Target: Polymer-forming cytoskeletal protein from an unclassified Syntrophorhabdus (possibly a single domain of it).

Target sequence: MAYVASNASSKDEKAGTVFAGDLEVQGTVKFKSSLMIEGVFSGEIISEGVLTVGPSAKVTATIRTKTLVSRGEINGDVYADEQVVLEETAVHNGNITSPGIVIERGSTFNGSCSMKRANAGNTGSF

Starting binder sequence: SRIVTRRMRIVSEPHGLEADAPVRFPMPEAPGLSGEEEREYIARFVLARMGIKPSEARVEVEN

Here is the predicted structure of the unmutated complex.
């Protein structure tokens, strides 16, 4: 019960799993809804949901997800079904394939983008 | 604390999570734990750092 005692904002999201900053995970992780990584991860991430990478996180992985929101360092290729957002503290080294890519001011992106069309029957998803 | 690495398999249906990975973490100094007690302690410690209650996951910890 006390695990959400420090929830600060009134828009409390029911966040999924959070890998705390003192964890280093090296392997394969699959998740369905949401995962926040605050620490070190290497390997492969396979998701049907939202991956969030915190500002102090370092992820060296091939990432397949629905949505990626990054504030941290990612080294590797990302295949997102819906969207990738690189927020102002993010550093991304590698290629991104996603129908939507947002690179906010302050972020660093070193790689190539391929904006794959959404295949959910939306021919106008430009 | 010391830095240890243990391979763990974690499955949590409420969190929709499956992981099979070495996990490196700062283990608190806790002398006197046996192999079974140590593995249970490690499982609980790592799950807490993932925001997962022990009742929400099945964890295997390798030696």
């Amino acid at each position: 019960m006390a695990y959400v005692a420090s929830n600060a904002s009134s828009k409390d999201e029911k966040a999924g799993t959070v890998f705390a900053g003192d964890l280093e995970v090296q392997g394969t992780v699959k998740f369905k809804s949401s995962l926040m990584i605050e620490g070190v991860f290497s390997g492969e991430i396979i998701s049907e949901g939202v991956l969030t990478v915190g500002p102090s996180a370092k992820v060296t992985a091939t990432i397949r997800t629905k949505t990626l929101v990054s504030r941290g360092e990612i080294n590797g290729d990302v295949y997102a079904d819906e969207q990738v957002v690189l927020e102002e503290t993010a550093v991304h080294n590698g290629n991104i394939t996603s129908p939507g890519i947002v690179i906010e001011r302050g972020s660093t992106f070193n790689g190539s983008c391929s904006m794959k069309r959404a295949n959910a029957g939306n021919t106008g998803s430009f | 604390s010391r830095i240890v690495t243990r391979r763990m398999r974690i499955v949590s249906e409420p969190h929709g999570l499956e992981a099979d990975a070495p996990v490196r973490f700062p283990m608190p100094e806790a002398p006197g734990l046996s192999g079974e007690e140590e593995r249970e302690y490690i499982a609980r410690f790592v799950l807490a750092r993932m925001g997962i209650k022990p009742s929400e996951a099945r964890v295997e910890v390798e030696n």

Nothing was measured in a laboratory: the structures were computed, and each effect was judged from a model's prediction of the interface.

## Variant 1: L17I and D20E

Introducing L17I and D20E into the starting binder, the first reference, sent computed binding sharply down. Both positions lie in the binder's second strand, which paired with the target through backbone hydrogen bonds. L17 had rested against the aromatic ring of target F19, whereas I17 lay against target T17. E20 kept the backbone hydrogen bond that D20 had made with target T28. Isoleucine branches closer to the backbone than leucine and may have fitted this spot less well, but the two mutations were not tested separately. Neither was kept.

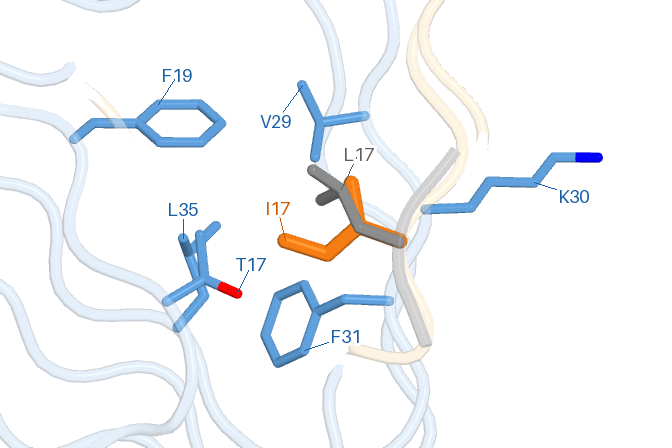
L17I near target T17, F19 and F31, with the old side chain in gray, the new one in orange and target residues in blue. Only one of the repeated predictions is pictured each time, with dashes for its possible hydrogen bonds; the text counts only contacts that most of the models share.

## Variant 2: R24F and R49D

With R24F and R49D, the binder was far less likely to bind, by the model. Each arginine had formed a salt bridge: R24, in the second strand, with target E24, and R49, in the helix, with target D22. F24 retained the backbone hydrogen bond to target E24 and lay against both E24 and Q26, but had no charge to offer. D49 still hydrogen-bonded to the backbone of target A20 and touched A20 and L23, yet it placed a negative charge beside D22. Elsewhere, binder H15 gained a hydrogen bond to the backbone of target G16.

Lost attraction and new repulsion at this acidic part of the target probably both counted, in unknown shares. The starting design remained the reference.

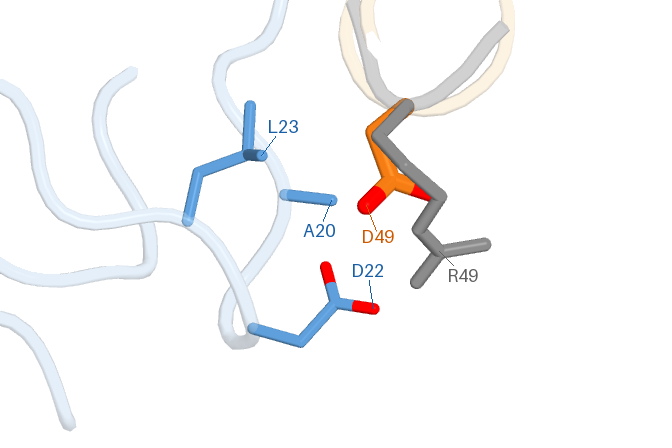
R49D beside target A20, D22 and L23.

## Variant 3: L17D and F25N

The pair L17D and F25N produced a large fall in computed binding. The model could not place this variant reliably, so its contacts could not be read. In the reference, binder L17 met target F19, and binder F25, farther along the same strand, only grazed target D22 and L23. Both mutations replaced a hydrophobic side chain with a smaller polar one. Shielding an aspartate from water is costly, which could make it a poor neighbor for F19, although F25N may also have contributed. Both were discarded.

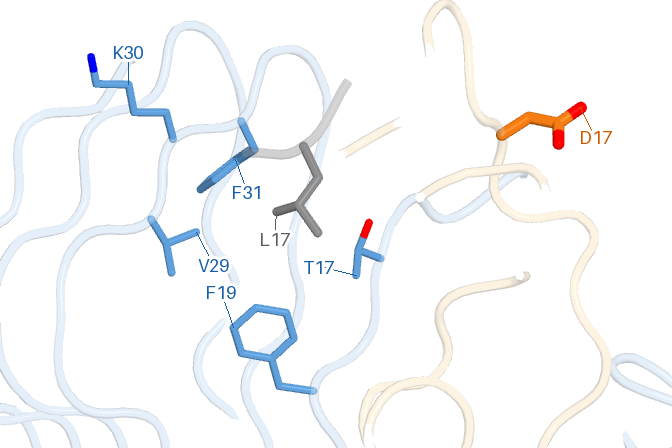
L17D near target T17, F19 and F31, with the variant laid onto the earlier design's pose.

## Variant 4: L17Y and V46I

Combining L17Y with V46I left the binder much less likely to bind, by the model, and no dependable arrangement of the complex emerged. Tyrosine put a larger, rigid ring where leucine had contacted target F19. Isoleucine added a carbon to V46, a helix residue that had only brushed target L23. Crowding at either site was a possible cause, but could not be confirmed. The reference was unchanged.

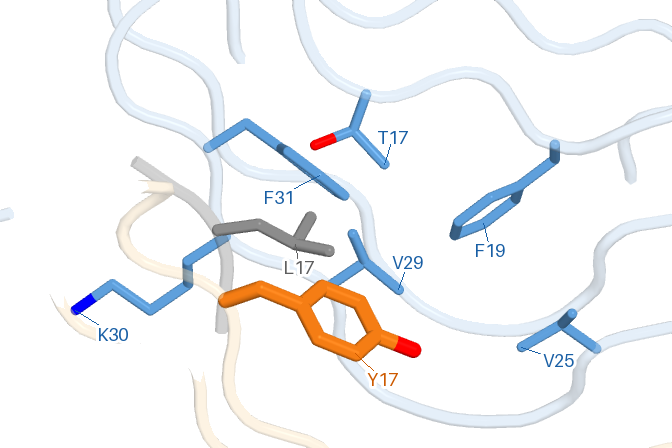
L17Y among target T17, F19, V29 and F31.

## Variant 5: A21L

A21L alone drove computed binding steeply down. In the reference, this alanine in the second strand sat against target G27. Glycine has no side chain, so the small methyl group could approach the target backbone closely. The variant's position on the target was too uncertain to interpret, but a reasonable inference is that leucine needed more room than the paired strands allowed. Alanine was retained.

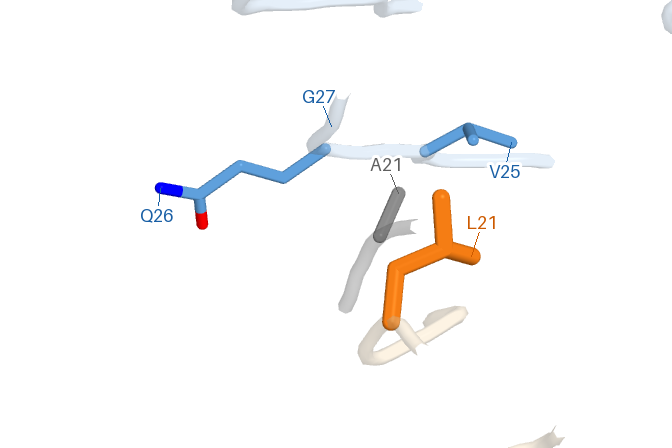
A21L next to target V25, Q26 and G27.

## Variant 6: M50L

After M50L, the model rated the binder far less likely to bind and found no trustworthy pose for it. M50, in the helix, had made a backbone hydrogen bond with target V18 while its side chain lay against target F19 and L23. Leucine is also hydrophobic and of similar size, so the loss pointed to shape. Methionine's unbranched, flexible chain may reach along these residues in a way that a shorter, forked one cannot. The mutation was dropped.

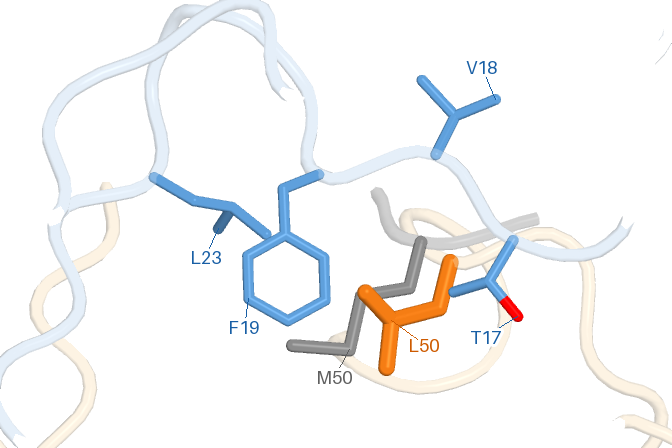
M50L with target V18, F19 and L23.

## Variant 7: L17M

Computed binding went down with L17M, though less severely than in the preceding variants. The side chain changed partners, from target F19 for leucine to target F31 for methionine. An aromatic contact was thus still present, but it did not preserve the prediction. Leucine's compact, forked end may have filled this space better than a longer, more mobile chain. L17 stayed in the reference.

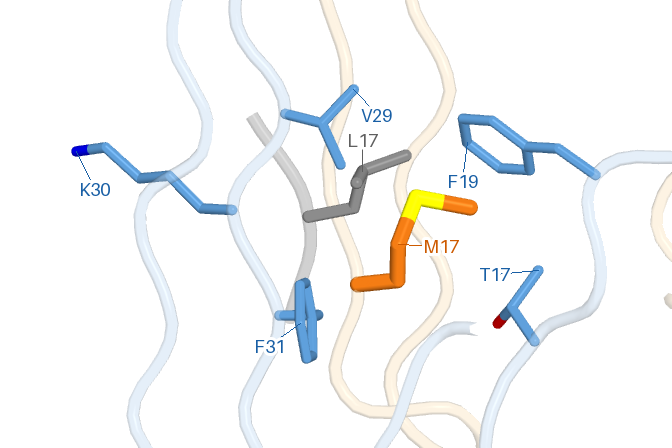
L17M near target F19 and F31.

## Variant 8: A19D and R24K

A19D together with R24K caused a large drop in computed binding, and the model did not settle on a credible complex. Binder A19, in the second strand, had made only glancing contact with target T28 and V29, while binder R24 had formed the salt bridge with target E24. Lysine preserved the positive charge, whereas aspartate introduced a charge next to a hydrophobic valine. A19D was therefore the likelier cause on chemical grounds, although this variant could not separate the two. Neither was carried forward.

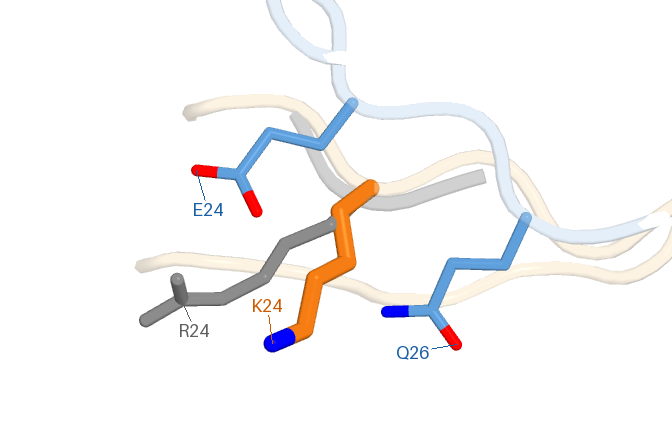
R24K beside target E24 and Q26.

## Variant 9: V46N

The single mutation V46N made binding much less likely, by the model, which could no longer position the binder with confidence. V46 had touched target L23 only lightly, so its direct contact did not explain so large an effect. Asparagine is polar and a poor helix former, and it may have disturbed the binder's own packing or the helix that presented R49 and M50. Valine was kept.

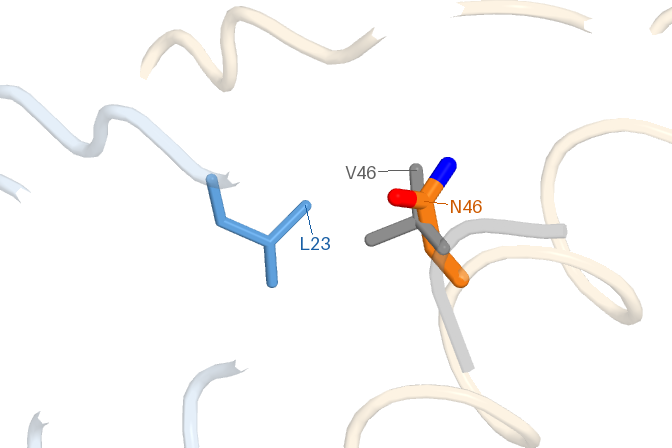
V46N near target L23.

## Variant 10: A21V and M50I

Computed binding fell heavily when A21V and M50I were made together. No reliable pose was available for comparison with the reference, in which A21 met target G27 and M50 met target F19 and L23. Valine added bulk at the first site, and isoleucine put a branched side chain into the helix at the second. The result agreed with those for A21L and M50L, but either mutation could have been responsible. The starting design was still the reference.

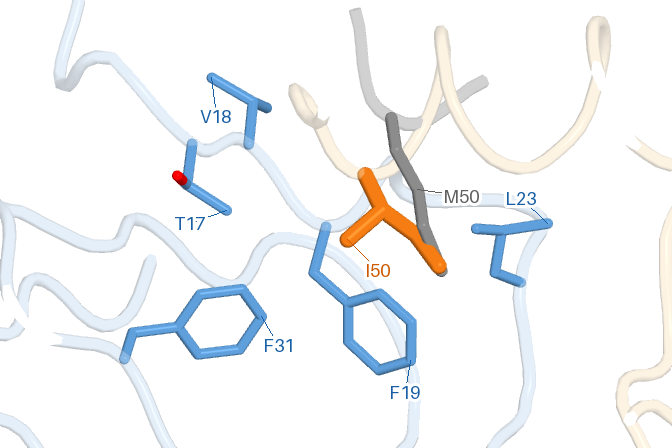
M50I with target V18, F19, L23 and F31.

## Variant 11: A19V

With A19V, computed binding went up. Alanine had scarcely reached target T28 and V29, whereas valine sat firmly against V29. Its extra methyl groups probably filled spare room beside this hydrophobic residue, and its branching near the backbone is well suited to a strand. The contrast with the aspartate of variant 8 suggested a preference for a modest nonpolar side chain here. This variant became the reference.

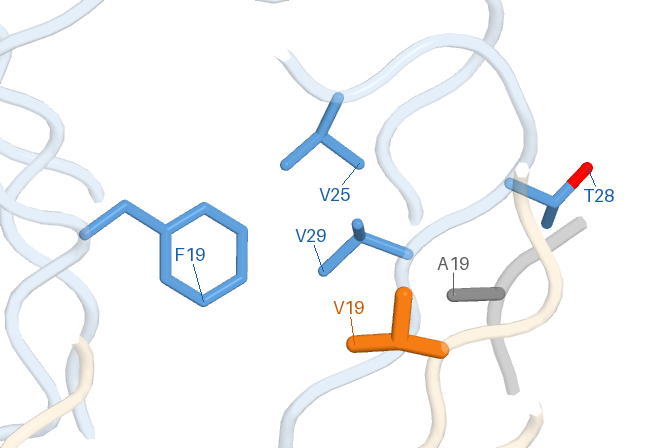
A19V near target F19, V25, T28 and V29.

## Variant 12: Y41R

Adding Y41R made the binder more likely to bind, by the model. Position 41 lies in the helix, and neither tyrosine nor arginine made a persistent contact with the target. The only contact change was that binder I52 no longer touched target T17, which did not account for the gain. Arginine favors helices and exposure to water, so an effect within the binder was possible. The new reference carried A19V and Y41R.

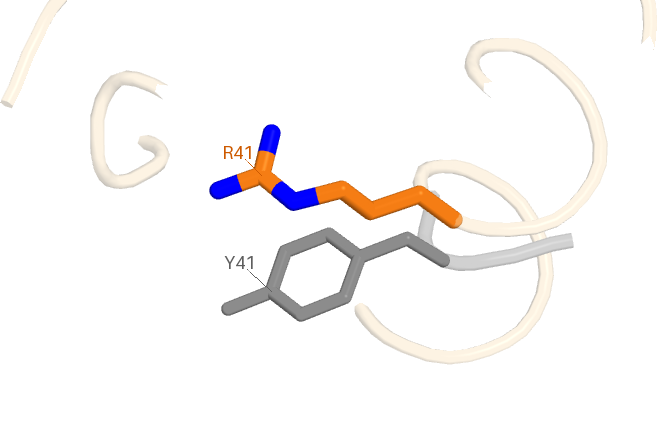
Y41R, with no target residue close enough to be drawn.

## Variant 13: H15Q and V19S

H15Q and V19S brought computed binding far below that of the reference. H15, in the loop before the second strand, had touched target A15 and hydrogen-bonded to target T17; Q15 instead made a backbone hydrogen bond with target K32. S19 only skimmed target T28 and V29, giving up valine's close fit. Nearby, binder D20 lost its backbone hydrogen bond with target T28 and binder A21 lost contact with target G27, while binder I52 returned to target T17.

The pattern suggested that the strand pairing had loosened around the small, polar serine, though a contribution from H15Q could not be excluded. Both mutations were rejected.

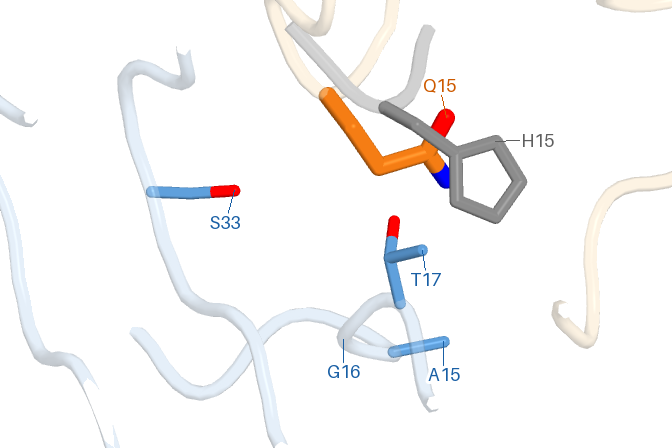
H15Q near target A15, G16, T17 and S33.

## Variant 14: R24K

Made on its own, R24K left computed binding essentially level. Lysine kept the backbone hydrogen bond and side-chain contact with target E24, but the salt bridge was no longer seen. That bridge thus appeared dispensable, at least with a long, positively charged side chain still in place. The result also strengthened the suspicion against A19D in variant 8, although the reference had since changed. With no gain from lysine, R24 was retained.

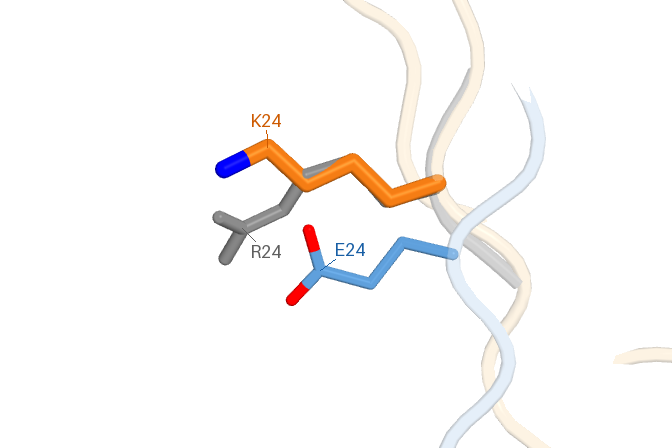
R24K beside target E24.

## Variant 15: P22I and G51S

The combination of P22I and G51S raised computed binding. In the second strand, I22 made a backbone hydrogen bond with target Q26, as P22 had. In the loop after the helix, S51 only brushed target V18, like the glycine before it. Meanwhile, binder L17, A21 and V23 lost their respective contacts with target F19, G27 and V25, so the contacts offered no explanation for the gain.

Proline lacks a backbone NH and tends to distort strands, and isoleucine may have allowed a more regular one, but its effect was not isolated from that of G51S. Both mutations entered the reference.

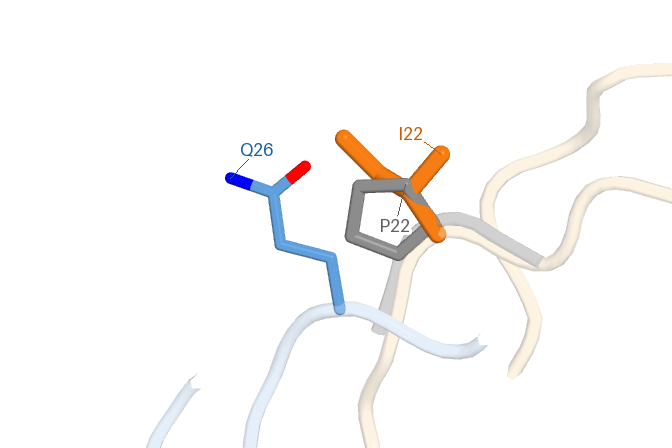
P22I next to target Q26.

## Variant 16: M50F

M50F made the binder less likely to bind, by the model. Phenylalanine preserved the backbone hydrogen bond with target V18 and the contacts with F19 and L23, and it also reached target T17. Touching more of the target was therefore not enough. As with the branched replacements, a stiffer side chain may have conformed to this surface less well than methionine. The reference kept M50.

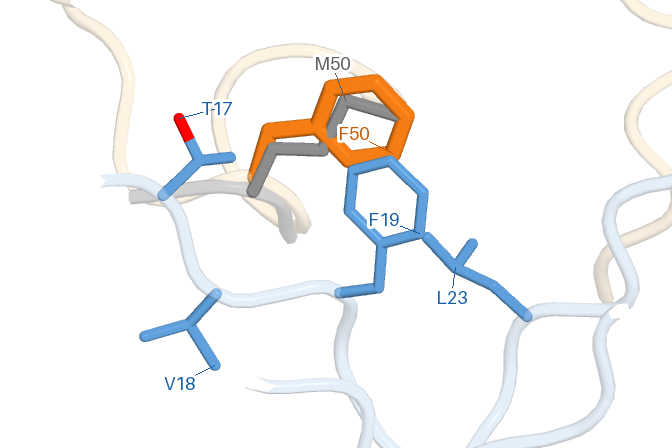
M50F with target T17, V18, F19 and L23.

## Final design and target preferences

The best design was variant 15, carrying A19V, P22I, Y41R and G51S. Its interface was confidently predicted, and its computed binding was far above that of the starting binder.

Final binder sequence: SRIVTRRMRIVSEPHGLEVDAIVRFPMPEAPGLSGEEERERIARFVLARMSIKPSEARVEVEN

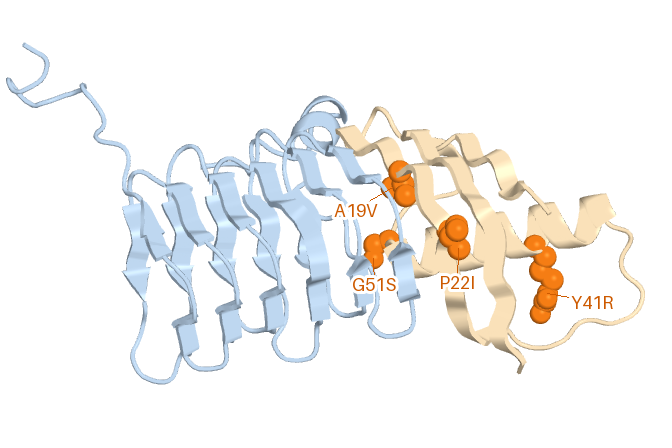
The whole final complex, with the target in pale blue, the binder in pale orange and the side chains that differ from the start as orange spheres.

The predictions favored a binder that pairs a strand with the target and sets a helix alongside it. Binder G16, E18, D20, I22 and R24 made backbone hydrogen bonds with target K32, K30, T28, Q26 and E24, respectively. Along this strand, the preferred side chains were valine at 19 against target V29, a small alanine at 21, and leucine at 17, which finally rested on target T17. Position 24 accepted arginine or lysine beside target E24. Binder H15 hydrogen-bonded to target T17, and binder F25 and P26 touched target L23 and D22.

In the helix, the model favored flexible methionine at 50 against target F19 and L23, and valine over asparagine at 46. R49 supplied a positive charge opposite target D22, though it was never changed alone. R41 helped without a lasting target contact, while I22 and S51 were supported only as a pair.

The predictions argued against bulk at 21, branched or aromatic residues at 50, a polar residue at 46, and methionine at 17. On the weaker evidence of paired mutations, they also discouraged the other replacements tried at 17, polar or charged residues at 19, and a negative charge facing target D22.